# A nanobody against a bacterial ubiquinone/menaquinone biosynthesis methyltransferase

Let us begin on the surface that our nanobody covered. The target was a bacterial ubiquinone/menaquinone biosynthesis methyltransferase, and the site was mostly loop, with some strand and helix. It offered nonpolar proline and valine side chains among serines, an asparagine and several positively charged residues. Every structure and binding effect you will meet here was computed, and none was measured.

Target sequence: MRQPFHDIALQYDFLNDLLSFGIHRFWKRRLVAMLLKSRPQPRLVLDIATGTGDLAALFSKKVQTTSIIPLDPCSPMMDKGKLRFPHLKNWTVGRAEALPLKSKSVSIASCAFGIRNFSARKLAFQEIARVLEPGGLFGILEIHPIPAKLRYSPFRLFWNSIVPGIGMLFKQRAAYEYLRDTGAGFISSEDMVKELAYAFKLKTHKKLLAGGLVSLMVFERINEPENNDE

Starting nanobody: QVQLVESGGGLVQPGGSLRLSCVDSRSISDDDVANWYRQAPGKERELVAALIEDGRTTYADSVKGRFTISRDNAKNTVYLQMRDLKPEDTAVYYCNLFDERGNFIAPWGQGTQVTVSS

The two are predicted to dock like this:
């Protein structure tokens, strides 16, 4: 069952503001900077689960001739982004599990706080690997379960008690508890690295917030071995 | 000025068939990615089918085996053949094209209405 688009839009804004008190903007800028440092002249950038287009807009400020595709299954969220970023043109309705893009056509793919919501994560990773050119980059900013070393500490009590309480103050408790609960059931950043290893080489793994509650990762699409003269 | 025009919609009974057409005012390239989307009243627009490259197509799970996307470059037309139509397929259908570089070729058109009812 799909969530209403108003709840999804509020959920993203609320999470970004509440968890970081604005720090999500710094993390997004850092992800974009790291990707462009490794691949400074990308031909095509795909921002997956773009929402209102924050990452796409950050790329657009630092590149000139690059095509940028903000992609999301939720068109109302992107409509909000179109109003905020009228210079972005290639807004695309689509799912990561079935990308409407040619194989080996994308230089950089990015996803901020969206992988947890993929309906078929491994199929989405296969599609991302398909559309990325060899040597292309996949950048991820994501929330993970509380690290094991903090699981039996005062931090766990703080996380489980304070975070939902702040959601109540903003009248978004259900949306906030959904994000908390999906985070608790989501895979670790280490397991995500393992899931991507069949087609990607890990370039960077930054453990942010509480030793890894949030991660920033950059992967490089590995070259497929040539089996023939092609 | 490029413009996409969708046609071929209409009223059909469950189990029926329709073929939608999307005509591009310029030549359609073999390198263009062709897409069909649909939007029911009060629902989000969803991708229905894409013709991405030689032989590679993708379909929404709800239409796999029933819908077929194709193109005829001589007529500058992209088709969506719909078979075994169901009431839940009722929506306005839109086409869209991406060029080889991933740029949007034209603004969204007005779409074509498909209504499946007995």
């Amino acid at each position: 069952m799909r969530q209403p688009f108003h709840d999804i839009a509020l959920q993203y804004d609320f999470l970004n503001d509440l968890l970081s008190f604005g720090i999500h903007r710094f993390w997004k800028r850092r992800l974009v900077a790291m990707l462009l440092k490794s691949r400074p002249q990308p031909r095509l950038v795909l921002d997956i689960a773009t929402g209102t287009g924050d990452l796409a807009a950050l790329f657009s400020k630092k590149v000139q001739t690059t095509s940028i595709i903000p992609l999301d299954p939720c068109s109302p969220m992107m409509d909000k982004g179109k109003l905020r970023f009228p210079h972005l043109k290639n807004w695309t309705v689509g799912r990561a599990e079935a990308l409407p893009l040619k194989s080996k056509s994308v230089s950089i793919a990015s996803c901020a706080f969206g992988i947890r919501n993929f309906s078929a994560r491994k199929l989405a990773f296969q599609e991302i690997a398909r559309v990325l050119e060899p040597g292309g980059l996949f950048g991820i900013l994501e929330i993970h379960p509380i690290p094991a070393k903090l699981r039996y500490s005062p931090f766990r009590l703080f996380w489980n008690s304070i975070v939902p309480g702040i959601g109540m103050l903003f009248k978004q408790r259900a949306a906030y508890e959904y994000l908390r609960d999906t985070g608790a059931g989501f895979i670790s950043s280490e397991d995500m690295v393992k899931e991507l290893a069949y087609a990607f080489k890990l370039k960077t793994h930054k453990k942010l917030l509480a030793g890894g509650l949030v991660s920033l990762m950059v992967f490089e699409r590995i070259n497929e071995p040539e089996n023939n003269d092609e | 000025q490029v413009q996409l025009v969708e046609s071929g919609g209409g009223l059909v009974q469950p189990g029926g068939s329709l073929r939608l057409s999307c005509v591009d005012s310029r030549s359609i390239s073999d390198d263009d990615v062709a897409n069909w989307y649909r939007q029911a009243p009060g629902k989000e627009r969803e991708l229905v089918a894409a013709l991405i490259e030689d032989g590679r197509t993708t379909y929404a799970d709800s239409v796999k085996g029933r819908f077929t996307i194709s193109r005829d470059n001589a007529k500058n037309t992209v088709y969506l053949q719909m078979r075994d139509l169901k009431p839940e397929d009722t929506a306005v259908y839109y086409c869209n094209l991406f060029d080889e570089r991933g740029n949007f070729i034209a603004p969204w058109g007005q779409g074509t209405q498909v209504t499946v009812s007995s």

Numbering runs sequentially along each chain and follows no antibody scheme.

At the start, the binder's Leu47, Ala50 and Ile52 gathered around target Pro100. Its framework residues Tyr37 and Glu44 rested on target Val93 and Pro76, respectively, while CDR3 made hydrogen bonds to target Ser67 and Asn90. Each step was built on the best design so far and compared with it.

## Step 1: N35L and E100R

Together, N35L in CDR1 and E100R in CDR3 were predicted to impair binding. The binder's Asn35 had only grazed target Pro100, and its Glu100 had hardly reached target Arg43. The variant could not be placed reliably, so we had no new contacts to inspect. An arginine near Arg43 may have been repelled, but the two mutations were not separated. Both were dropped.

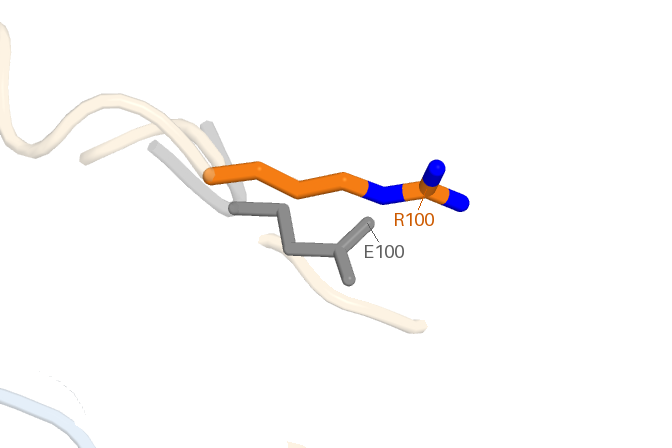
E100R is overlaid on the earlier pose, with the old side chain gray and the new one orange; target residues, blue in other close-ups, are too distant to be drawn. Only one of the repeated predictions is pictured each time, with dashes for its possible hydrogen bonds; the description keeps to bonds found in a majority of the models.

## Step 2: E100Y

E100Y, made alone, was predicted to impair binding. The glutamate's marginal contact with target Arg43 gave way to a complex with no dependable arrangement. Perhaps a negative charge was useful near that arginine even at a distance. The starting design stayed.

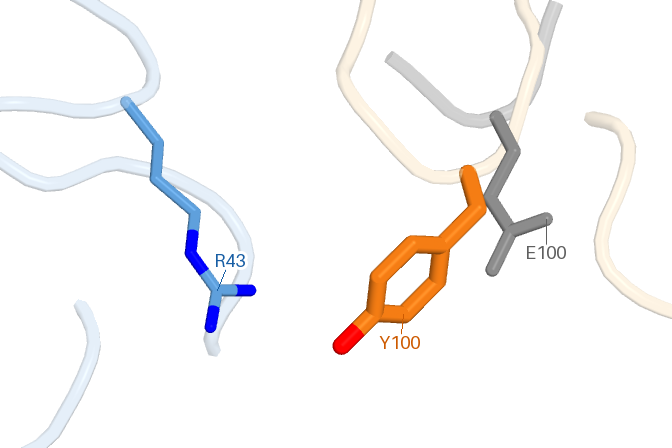
E100Y is shown beside target Arg43.

## Step 3: F104I

With F104I in CDR3, binding was predicted to improve. The binder's Phe104 had made a backbone hydrogen bond to target Asn90. Ile104 kept that bond and also nestled against Asn90, suggesting that a compact, branched side chain fitted here better than a flat ring. This became the best design so far.

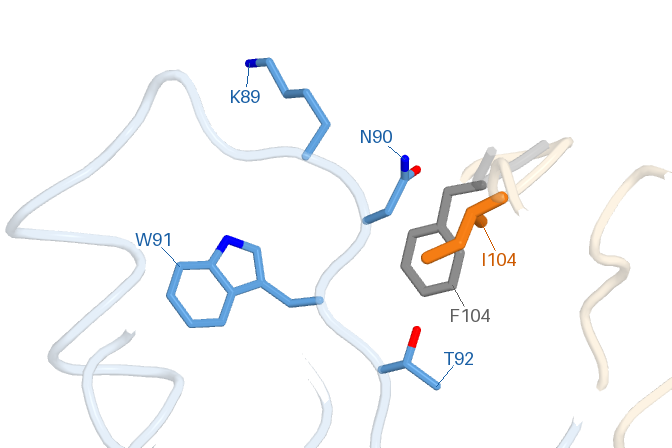
F104I is shown with target Lys89, Asn90, Trp91 and Thr92.

## Step 4: V33S and R56K

Pairing V33S in CDR1 with R56K in CDR2 was predicted to impair binding severely. The binder's Val33 had leaned on target Lys102, and its Arg56 had lain against target Arg130 despite their like charges. No trustworthy pose emerged afterward. Serine offers less nonpolar surface than valine, and lysine lacks arginine's flat tip, so either mutation could have cost packing. Neither was kept.

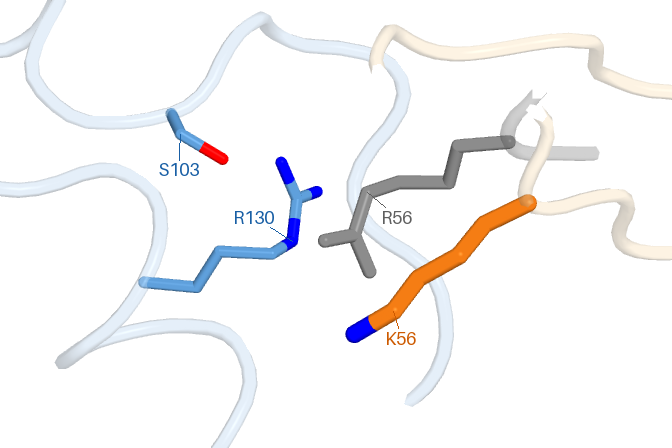
R56K is shown with target Ser103 and Arg130.

## Step 5: E53Y and I104R

E53Y in CDR2, combined with I104R, was predicted to impair binding greatly. Consider what the binder's Glu53 had been doing: it touched target Lys102 and Ser103, and hydrogen-bonded to both the backbone and side chain of that serine. Tyrosine may have disrupted those bonds, or arginine may have spoiled the fit of binder Ile104 against target Asn90. The variant's placement was too uncertain to tell, and it was set aside.

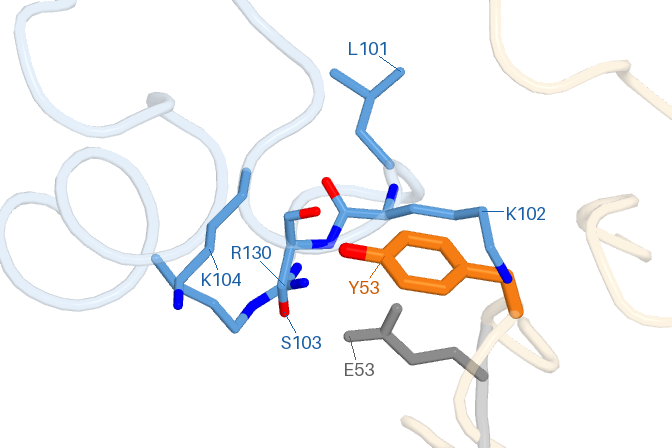
E53Y is overlaid on the earlier pose, near target Leu101, Lys102, Ser103, Lys104 and Arg130.

## Step 6: G102D

The single CDR3 mutation G102D was predicted to impair binding sharply. The binder's Gly102 had merely brushed target Ile69 and Asn90, and the variant had no reliable pose, so contacts explained little. Glycine fits tight spaces and allows unusual backbone angles, and the loop may have needed either property. It was retained.

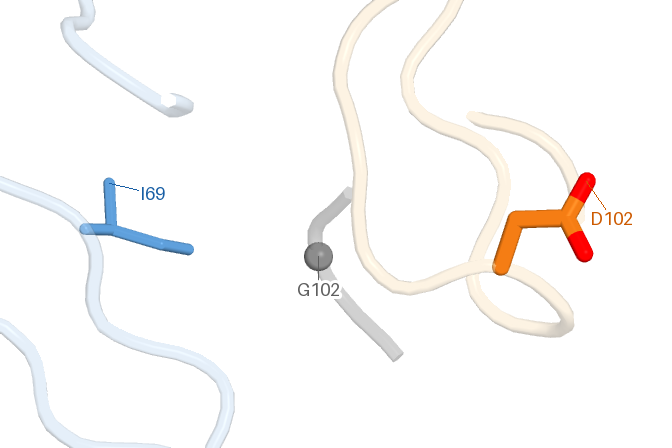
G102D is overlaid on the earlier pose beside target Ile69.

## Step 7: N35G and I104L

The prediction for N35G with I104L was strongly impaired binding. Beforehand, binder Asn35 had skimmed target Pro100 and binder Ile104 had sat against target Asn90; afterward, the nanobody could not be positioned with confidence. Glycine might have loosened CDR1, or leucine's different branching might have suited Asn90 poorly. The pair was discarded with the cause unresolved.

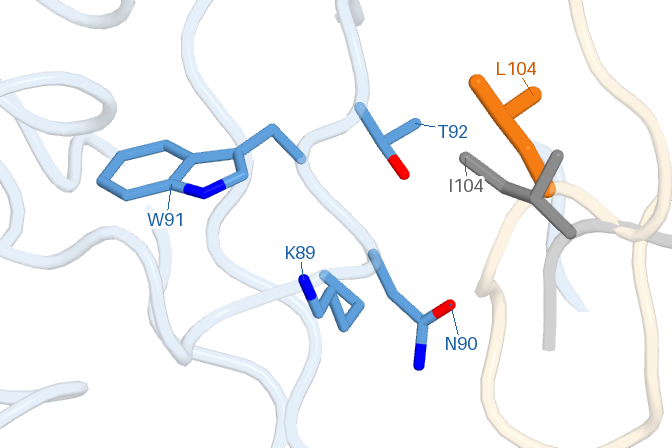
I104L is overlaid on the earlier pose with target Lys89, Asn90, Trp91 and Thr92.

## Step 8: E53G and R56D

Two CDR2 mutations, E53G and R56D, were predicted to impair binding heavily. You might have expected aspartate to suit target Arg130 better than the binder's Arg56 did. But it is much shorter, and glycine simultaneously removed the side chain that bonded to target Ser103. Those losses may have outweighed any attraction, although there was no dependable pose to check. Neither mutation went forward.

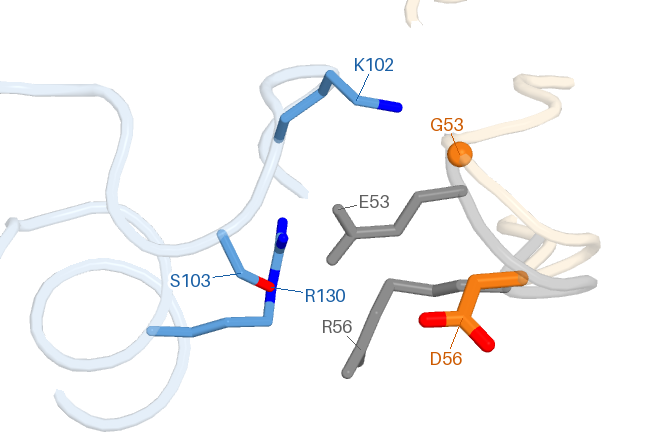
E53G and R56D are overlaid on the earlier pose with target Lys102, Ser103 and Arg130.

## Step 9: F98R and E100D

Two CDR3 mutations, F98R and E100D, were predicted to improve binding greatly. The binder's Phe98 had rested on target Thr92, and Arg98 preserved that contact while adding a hydrogen bond. Its Glu100 had lacked a steady partner, whereas Asp100 formed a salt bridge with target Arg43, perhaps because the shorter side chain held the charge in a better place.

Elsewhere, binder Thr58 lost its packing against target Ala98. We could not divide the credit between the mutations, and both joined F104I in the best design so far.

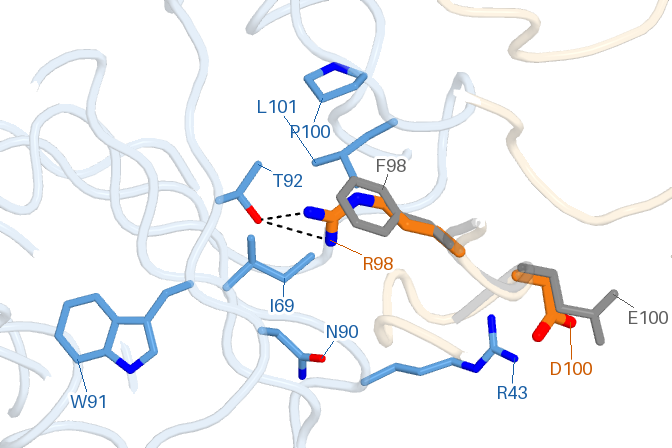
F98R and E100D are shown with target residues including Arg43, Trp91 and Thr92.

## Step 10: N103Q

N103Q in CDR3 left predicted binding about the same. The binder's Asn103 had hydrogen-bonded to target Ser67 and Asn90. Glutamine, one carbon longer, lay against both without those bonds. Packing may have compensated for the loss, but with no clear gain, Asn103 stayed.

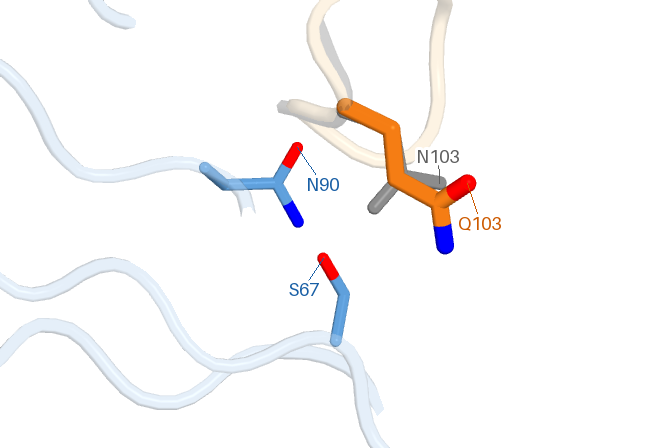
N103Q is shown with target Ser67 and Asn90.

## Step 11: T58F

Predicted binding was essentially unchanged by T58F in CDR2. The binder's Thr58 had scarcely met target Ala98, and the larger Phe58 settled against it. Apparently, covering this small side chain was worth little, and the mutation was not adopted.

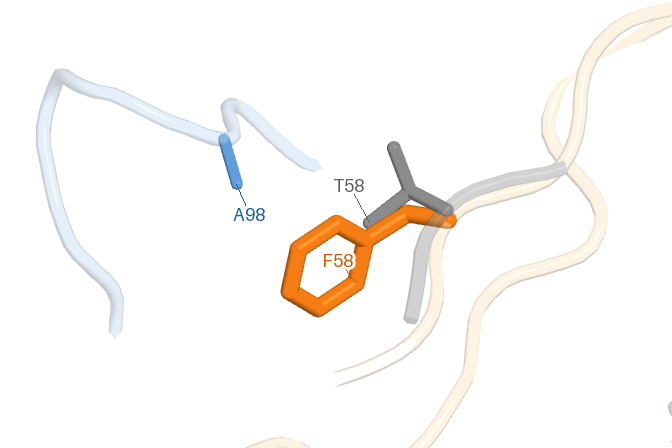
T58F is shown beside target Ala98.

## Step 12: R56Y

R56Y was predicted to impair binding severely. The binder's Arg56 had contacted target Arg130, but Tyr56 lay against target Ile23 and Phe26, with the nanobody in a different pose. Those nonpolar contacts presumably failed to make up for leaving the earlier arrangement. Arg56 remained.

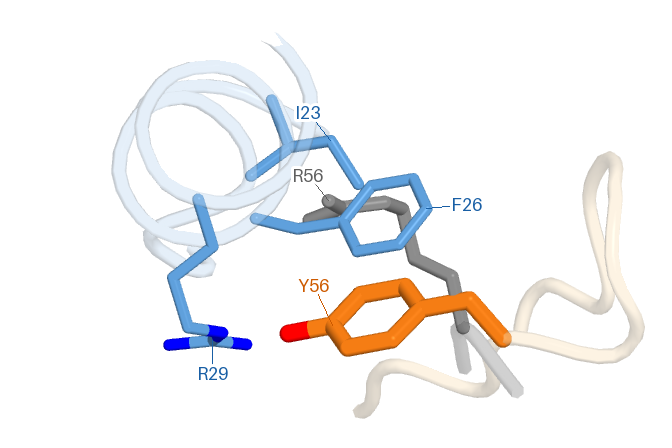
R56Y is shown with target Ile23, Phe26 and Arg29, with the old binder overlaid on the new pose.

## Step 13: I52T

In CDR2, I52T was predicted to impair binding. The binder's Ile52 had pressed against target Lys102, while the smaller, more polar Thr52 only grazed Leu101 and Lys102. Contacts did appear elsewhere: binder Ala50 and Thr58 met target Pro100 and Ala98, respectively, and binder Arg56 formed a salt bridge with target Glu127. The lost packing seemed to matter more, and Ile52 was kept.

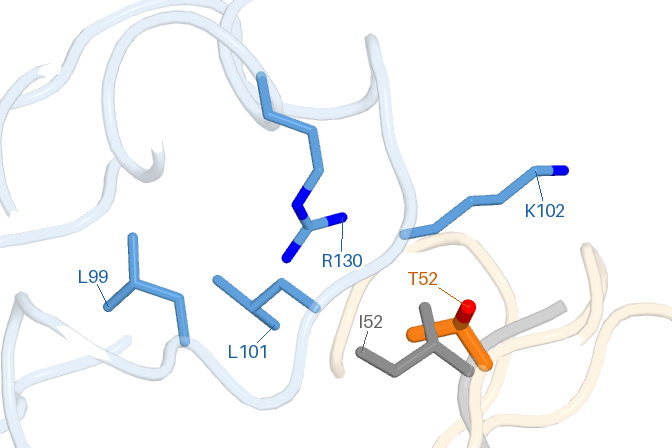
I52T is shown with target Leu99, Leu101, Lys102 and Arg130.

## Step 14: N35I

N35I was predicted to improve binding by a wide margin. Where the binder's Asn35 had hardly reached target Pro100, Ile35 packed against it, plausibly giving the proline ring a better, nonpolar partner. CDR3 gained contacts too: Arg98 hydrogen-bonded to the backbone of target Trp91, Asp100 met target Lys102, and Arg101 rested on target Ser67.

Recall that leucine, also nonpolar, had been tried here only alongside E100R, so that result could have reflected its shape or its companion. N35I was carried forward.

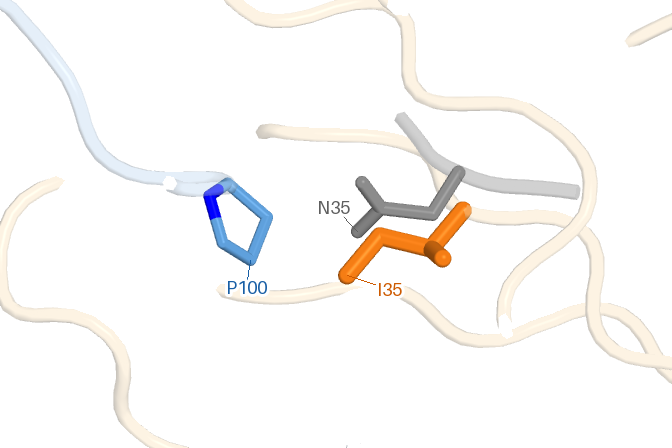
N35I is shown beside target Pro100.

## N35I, F98R, E100D and F104I together

The best design overall carried these four mutations and was predicted to bind far better than the start, with a confidently modelled interface.

Final nanobody: QVQLVESGGGLVQPGGSLRLSCVDSRSISDDDVAIWYRQAPGKERELVAALIEDGRTTYADSVKGRFTISRDNAKNTVYLQMRDLKPEDTAVYYCNLRDDRGNIIAPWGQGTQVTVSS

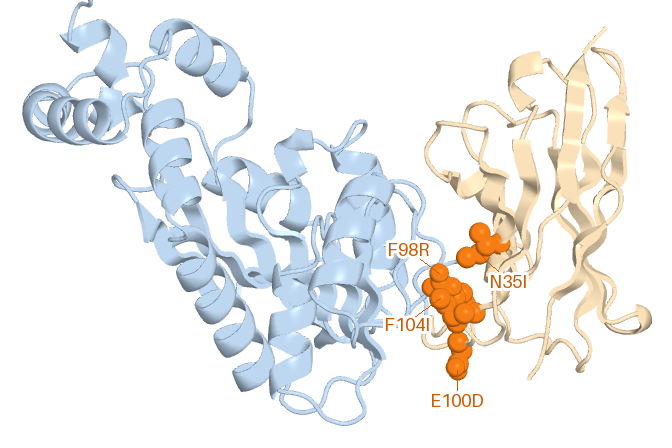
The whole final complex is shown with the target pale blue, the binder pale orange and the side chains that differ from the start as orange spheres.

So what did this target want from a binder? The predictions favored nonpolar side chains around target Pro100 to Lys102, supplied by the binder's Val33, Ile35, Leu47 and Ile52. They favored acidic partners for the target's positive charges: binder Asp31 with Lys102, Glu53 with Arg130, and Asp100 with Arg43. Along target Asn90 to Val93, they favored hydrogen bonding combined with packing, through the binder's Tyr37, Arg98, Asn103 and Ile104.

They argued against threonine at binder position 52, tyrosine at 56 or 100, and aspartate in place of Gly102. Replacing Val33 or Glu53 also looked risky, though the evidence came only from paired mutations. And although binder Arg56 sat beside a like charge, every variant that replaced it was predicted to bind far worse.